# Substitutions in a minibinder against a STAS domain-containing protein

The target was a STAS domain-containing protein from Pseudomonadota.

Target sequence: MNESLSWEKAGQTLILRGILDRDSLLPLWQQKEKLLTNINDINVSQLEHVDSTGLALLVRFKYHMQKEGVELLFSGVSERLSTLIMLYDLQEIIIDS

Starting binder sequence: SLFKAMEKVIEGSLNIAKKRYKRTRKSKFKRAAETIQGYKSKAEAIIASGDESDAAESTMTSLFYKALQVGQQVLDAPDNDN

Predicted starting complex, target first:
């Protein structure tokens, strides 16, 4: 399987799987209004890889939901993703929210 | 604000490139830092202007993603390759 990104909603959680990067993120971004409706958590535990552009998308989702009055949380952050978050000094936005 | 959060990310990309240049002295990392510095300067100008129009947001978003793309290229690059 040449993966790319997949997702599903489970209750109020949007679960992401696979690779979130510059080449895979566009379909997710194009559907953001539908996908972010009625969620308060994005589970990233099953992302195999996230690059800086994918991380930027998560930041944009956080601020999009903040404008709707919802504090969007991220669950299942791996050590590798946490390292990327810390390199960009985004822990307050993604982790500490 | 969103614009300030975006500028913070641009600065993170710049610092990544600067640290790699400092450690390796490879010109590709110096060029990456110079490229991101240009994006950062443009982002700072938009923030200082107070322009929060849709056009300003589009420009900020472009600068943000361009800086992240260059920063990711730096993270992916090996120290001892060309």
């Amino acid at each position: 399987m040449n993966e790319s990104l997949s997702w599903e909603k489970a209750g109020q959680t949007l679960i992401l799987r696979g690779i979130l990067d510059r080449d895979s993120l566009l379909p997710l971004w194009q559907q953001k209004e539908k996908l972010l409706t009625n969620i308060n958590d994005i589970n990233v535990s099953q992302l195999e890889h996230v690059d800086s552009t994918g991380l930027a998308l998560l930041v944009r989702f956080k601020y999009h939901m903040q404008k709707e009055g919802v504090e969007l949380l991220f669950s299942g952050v791996s050590e590798r993703l946490s390292t990327l978050i810390m390199l960009y000094d985004l822990q307050e936005i993604i982790i500490d929210s | 604000s969103l614009f300030k959060a975006m500028e913070k990310v641009i600065e993170g990309s710049l610092n990544i490139a600067k640290k790699r240049y400092k450690r390796t002295r490879k010109s590709k990392f110096k060029r990456a830092a110079e490229t991101i510095q240009g994006y950062k300067s443009k982002a700072e100008a938009i923030i200082a202007s107070g322009d929060e129009s849709d056009a300003a947001e589009s420009t900020m978003t472009s600068l943000f993603y361009k800086a992240l793309q260059v920063g990711q290229q730096v993270l992916d690059a090996p120290d001892n390759d060309n």

None of these binders was made or tested; all structures and binding effects are computed predictions.

## 1. L68→A

Judged against the starting design, the initial reference, L68→A conferred greatly improved predicted binding. On the binder's third helix, leucine had lain against target residues S52, A56 and Y88, whereas alanine sat against S52 and T53. Elsewhere, binder Q69 reached target R22, and binder L2 replaced M6 against target R60. The leucine had probably been too bulky for this spot, with a methyl group letting the helix seat better. This variant became the reference.

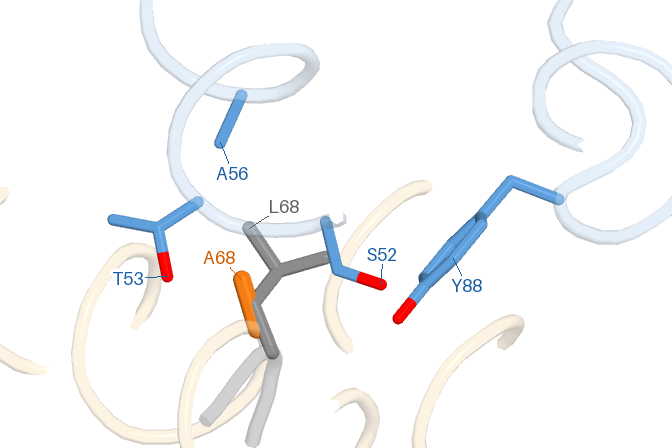
L68→A, with the old side chain in gray, the new one in orange, and target residues S52, T53, A56 and Y88 in blue. These views use one predicted model apiece and draw its polar contacts as dashes; the text goes by what most predictions agree on, which may be fewer bonds.

## 2. Y65→L

The Y65→L variant's predicted binding underperformed the reference. From the third helix, tyrosine had covered target T53, A56 and L57, while leucine reached only A56. New contacts elsewhere, including binder T61 with target W29 and R60, did not make up the difference. Hydrophobicity alone seemed insufficient on a patch suited to a long, flat ring, and Y65 stayed.

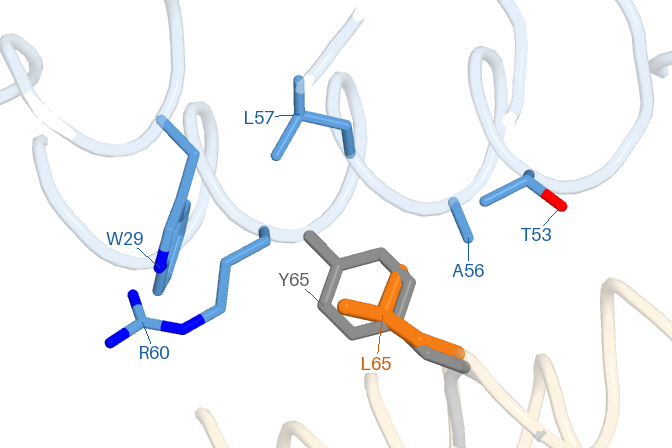
Y65→L beside target residues W29, T53, A56, L57 and R60.

## 3. K8→R

With K8→R in the binder, predicted binding stayed about where it was. This first-helix lysine had formed a salt bridge with target D89, hydrogen-bonded to its backbone and leaned on target L90. Arginine preserved those interactions, adding a salt bridge to target E92 and contact with I93. The additions brought no clear benefit, perhaps because surface charges give up favorable interactions with water when they pair. The reference kept K8.

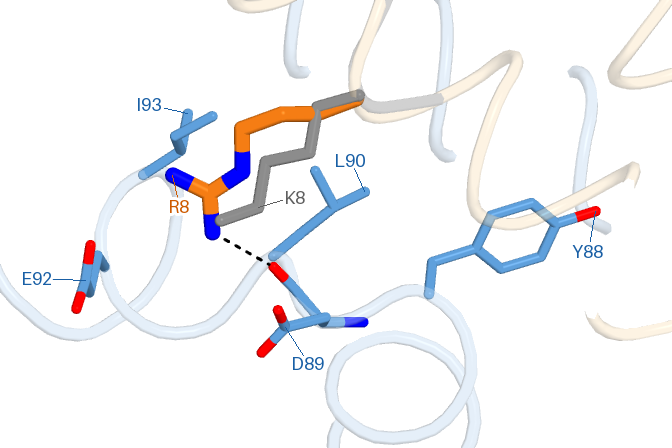
K8→R with target residues Y88, D89, L90, E92 and I93.

## 4. Y65→G

Once Y65→G was engineered in, the target was predicted to find the binder a much looser partner. Glycine held no lasting contact where the ring had spanned target T53, A56 and L57. It also favors helices poorly, so the substitution may have both uncovered the patch and weakened the third helix. Together with the milder loss for leucine, this suggested that side-chain coverage mattered here. Tyrosine was retained.

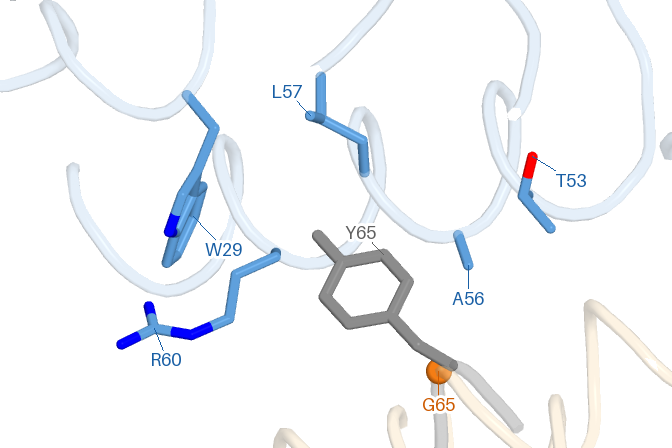
Y65→G facing target residues W29, T53, A56, L57 and R60.

## 5. E52→D

According to the prediction, E52→D made the binder no better or worse at holding the target. The position lay in a binder loop, where neither glutamate nor aspartate engaged the target consistently. A salt bridge appeared between binder E57 and target K67 without shifting the outcome. Shortening a side chain away from the interface while preserving its charge plausibly changed little, and the substitution was not carried forward.

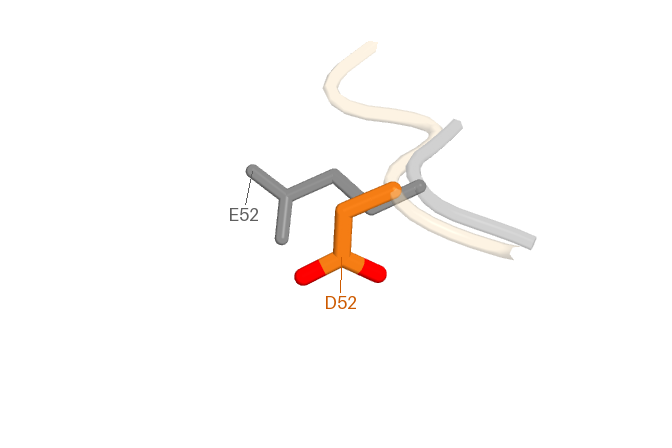
E52→D, with no target residue near enough to be shown.

## 6. S13→V

Compared with the reference, S13→V conferred sharply diminished predicted binding. Serine, on the first helix, had only grazed target Y88, and valine pressed against that ring. Meanwhile, binder F64 exchanged its contact with target R60 for V59, and binder K8 lost target L90. The branched side chain may have crowded a tight space and shifted the surrounding interface, a reminder that a new contact can cost more than it brings. S13 stayed.

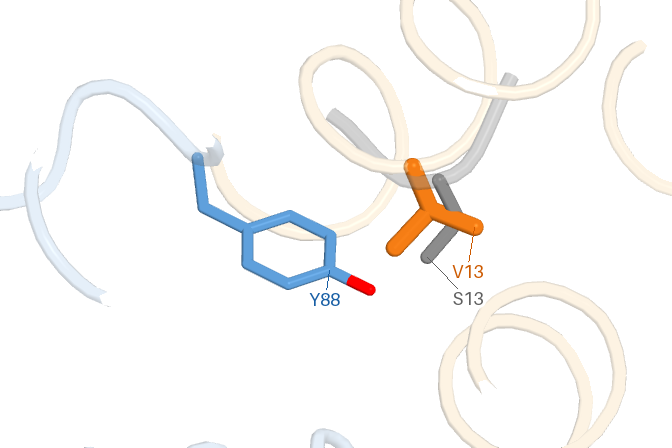
S13→V next to target residue Y88.

## 7. S13→W

The S13→W variant's computed binding fell far short of the reference. Where serine had just brushed target Y88, tryptophan left the binder without a reliable placement, so its contacts could not be interpreted. A shortage of room would fit both this result and the valine one, although that remained an inference. The reference again kept serine.

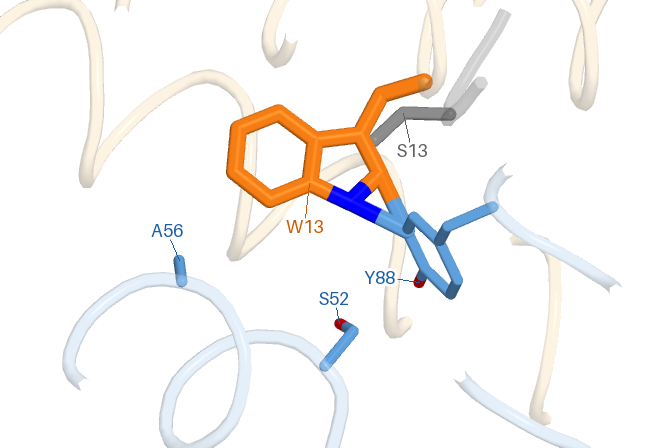
S13→W with target residues S52, A56 and Y88.

## 8. F64→W

When F64→W was made, predicted binding went down steeply. Phenylalanine on the third helix had rested on target A56 and R60, and tryptophan kept both while adding V59. Those contacts did not explain the loss. One possibility was that the larger, rigid indole fitted poorly against the target helix. The substitution was dropped.

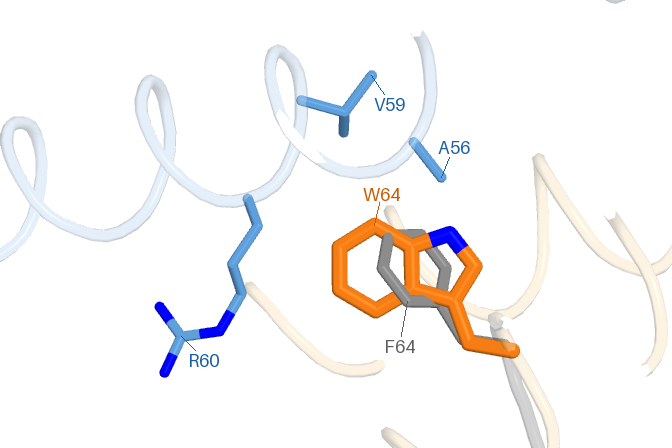
F64→W against target residues A56, V59 and R60.

## 9. S1→N

With S1→N built in, the target was expected to find the binder an essentially unchanged partner. Serine at the binder's N-terminus had made only glancing contact with target Y63, and asparagine did the same. Chain ends are often mobile, which may be why exchanging small polar residues mattered so little. S1 remained in the reference.

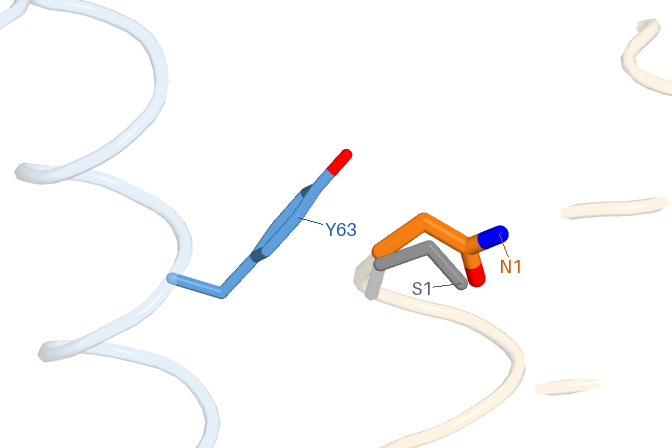
S1→N near target residue Y63.

## 10. L75→V

According to the prediction, L75→V made the binder much worse at holding the target. Leucine had extended from the third helix to target L87, but the shorter valine merely skimmed L87 and S52. Reach probably mattered for this hydrophobic contact, and valine's weaker preference for helices may have added to the cost. Leucine was kept.

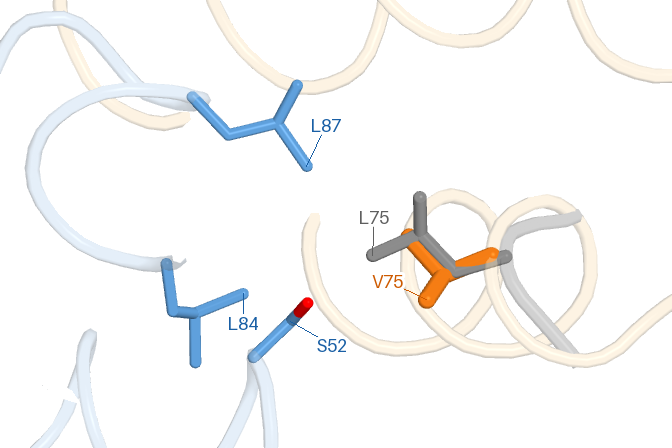
L75→V with target residues S52, L84 and L87.

## 11. A68→I

Set against the reference, A68→I conferred greatly diminished modelled binding. Isoleucine retained alanine's contacts with target S52 and T53 and added A56. However, binder L2 and E57 lost their interactions with target R60, and binder Q69 left target R22. As with the original leucine, bulk at position 68 appeared to compromise the fit elsewhere, so A68 stayed.

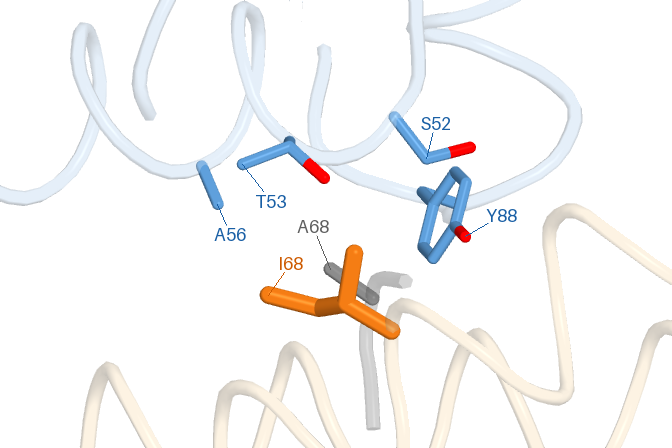
A68→I among target residues S52, T53, A56 and Y88.

## 12. A5→I

The A5→I variant's predicted binding outperformed the reference. On the first helix, alanine had touched only target Y63, whereas isoleucine bridged Y63 and I93. Nearby, binder L2 moved from target R60 to Q66 and K67, and binder F3 joined in against target Y63, although binder K8 lost its hydrogen bond to the backbone of target D89. The larger side chain likely filled hydrophobic space that alanine had left open. This variant, carrying both I5 and A68, became the reference.

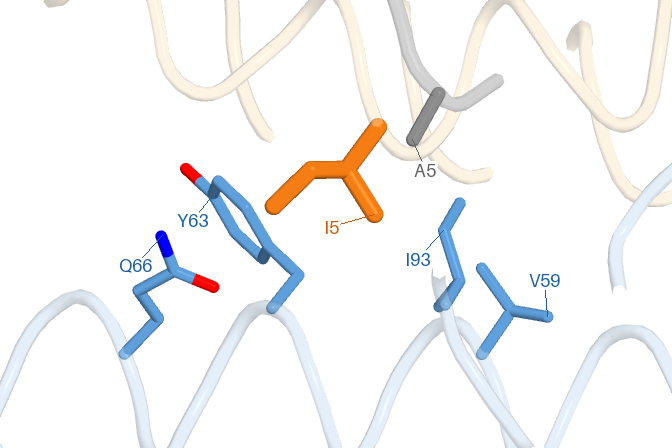
A5→I with target residues V59, Y63, Q66 and I93.

## 13. A68→V

With A68→V in the binder, predicted binding dropped sharply. Alanine touched target T53 in the current reference, and valine spread onto S52 and A56 as well. Binder K8 recovered interactions with target D89, but the contacts of binder L2 and F3 with target Q66, K67 and Y63 disappeared. Even valine seemed large enough to disturb how the binder sat, and alanine was retained.

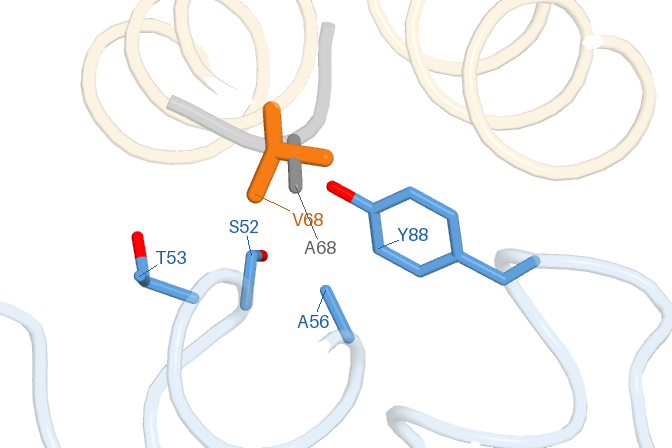
A68→V beside target residues S52, T53, A56 and Y88.

## 14. I5→L

After I5→L was introduced, the target was predicted to find the binder about as tight a partner as before. Leucine contacted target Y63 and I93 just as isoleucine had. This site apparently rewarded a hydrophobic side chain of that size regardless of where it branched. The reference kept I5.

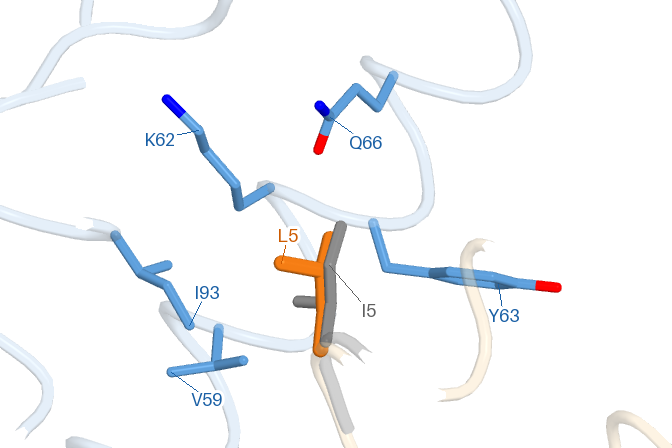
I5→L with target residues V59, K62, Y63, Q66 and I93.

## 15. Q72→L

In the prediction, Q72→L left the binder far worse at holding the target. The third-helix glutamine had lain against target D51 and S52, hydrogen-bonding to both the side chain and backbone of S52. No dependable binding arrangement emerged for the variant. Leucine's side chain cannot form those hydrogen bonds, making their loss a reasonable explanation. Q72 stayed.

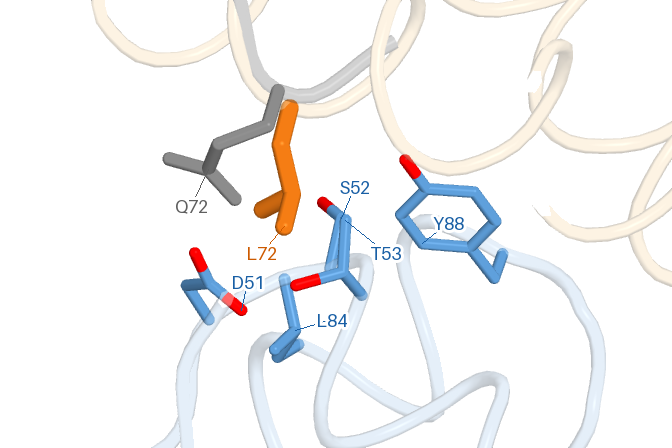
Q72→L, laid onto the reference's pose, with target residues D51, S52, T53, L84 and Y88.

## 16. A68→N

Judged against the reference, A68→N conferred much weaker predicted binding. Alanine had tucked against target T53, while the asparagine variant could not be placed with enough certainty to read its contacts. Because a polar residue fared badly here, as leucine, isoleucine and valine had, excess size was the simplest shared explanation. The substitution was set aside.

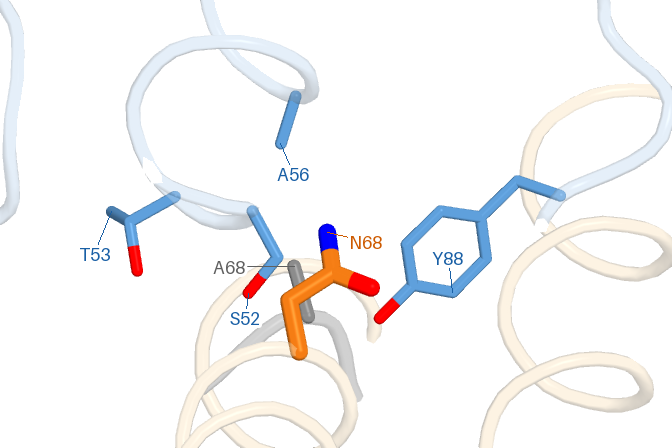
A68→N near target residues S52, T53, A56 and Y88.

## 17. Q72→N

The Q72→N variant's modelled binding underperformed the reference by a wide margin. Asparagine still touched target D51 and S52, but it hydrogen-bonded to D51 in place of glutamine's bonds to S52. Binder L2 and F3 also lost their contacts with target Q66, K67 and Y63, and gains such as a hydrogen bond from binder S13 to target Y88 did not compensate. The amide apparently needed glutamine's extra methylene to meet S52 at a suitable geometry, so Q72 was kept.

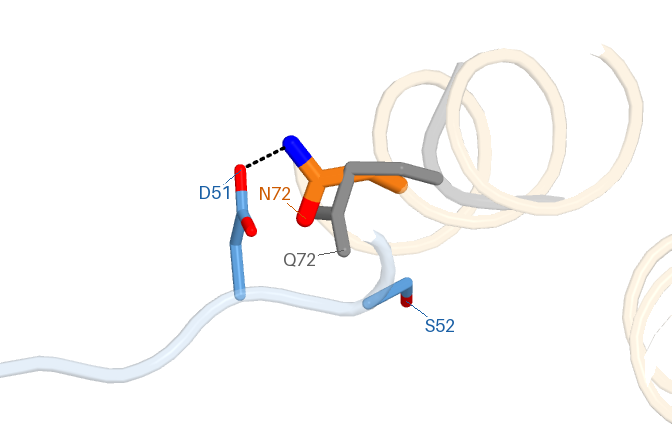
Q72→N alongside target residues D51 and S52.

## 18. F64→M

When F64→M was made, predicted binding went up. Methionine lay on target A56 and R60, as phenylalanine had, and binder T61 gained packing against R60. So small a change in contacts only partly explained the result. Given the large loss with tryptophan, a slender, flexible side chain may have followed this surface better than a rigid ring. The substitution was carried forward.

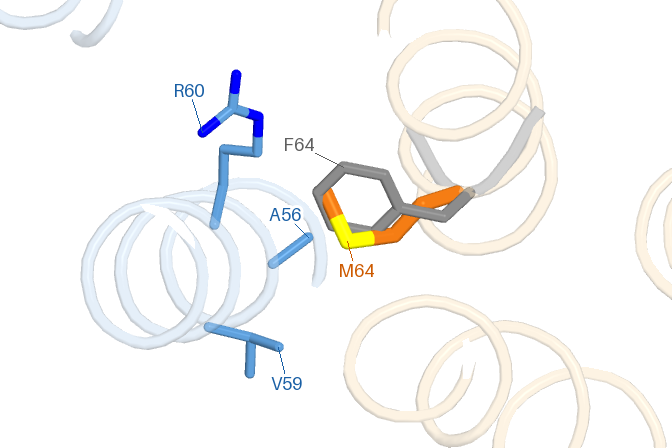
F64→M against target residues A56, V59 and R60.

## The best design and what the target favored

The best design combined A5→I, F64→M and L68→A. It was predicted to bind far better than the start, and its interface was modelled with confidence.

Final binder sequence: SLFKIMEKVIEGSLNIAKKRYKRTRKSKFKRAAETIQGYKSKAEAIIASGDESDAAESTMTSLMYKAAQVGQQVLDAPDNDN

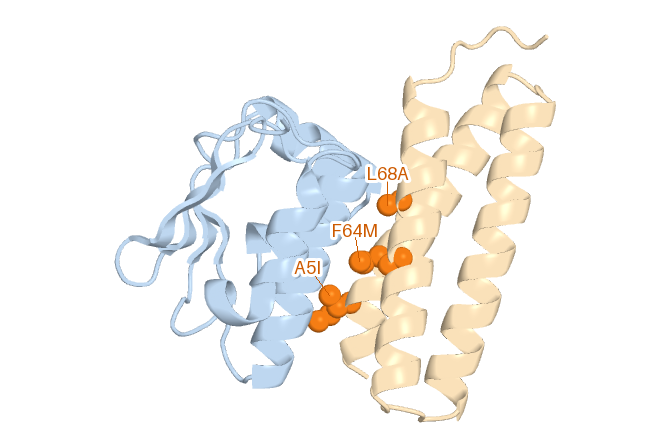
The whole final complex, with the target in pale blue, the binder in pale orange and the side chains that differ from the start as orange spheres.

On the binder's third helix, the predictions favored a closely matched set of side chains: flexible methionine at 64 against target A56 and R60, a broad tyrosine at 65 over target A56 and L57, small alanine at 68 against target S52 and T53, and glutamine at 72 to hydrogen-bond with target S52. Leucine was preferred to valine at 75, although its contact with target L87 was not evident in the final model. Binder E57 formed salt bridges with target R60 and K67, and binder T61 hydrogen-bonded to R60, but neither position was varied.

On the first helix, the predictions favored isoleucine or leucine at 5, spanning target Y63 and I93, and a small serine at 13. Binder L2, F3, M6, V9 and I16 supplied further hydrophobic contact. Conservative substitutions at binder positions 1, 8 and 52 made little difference.

For predicted binding, the changes to avoid were added bulk at binder positions 13 and 68, tryptophan at 64, smaller side chains at 65 and 75, and a shortened or nonpolar residue at 72. Touching more of the target was a poor guide by itself: extra size appeared to help only where the surface had room for it.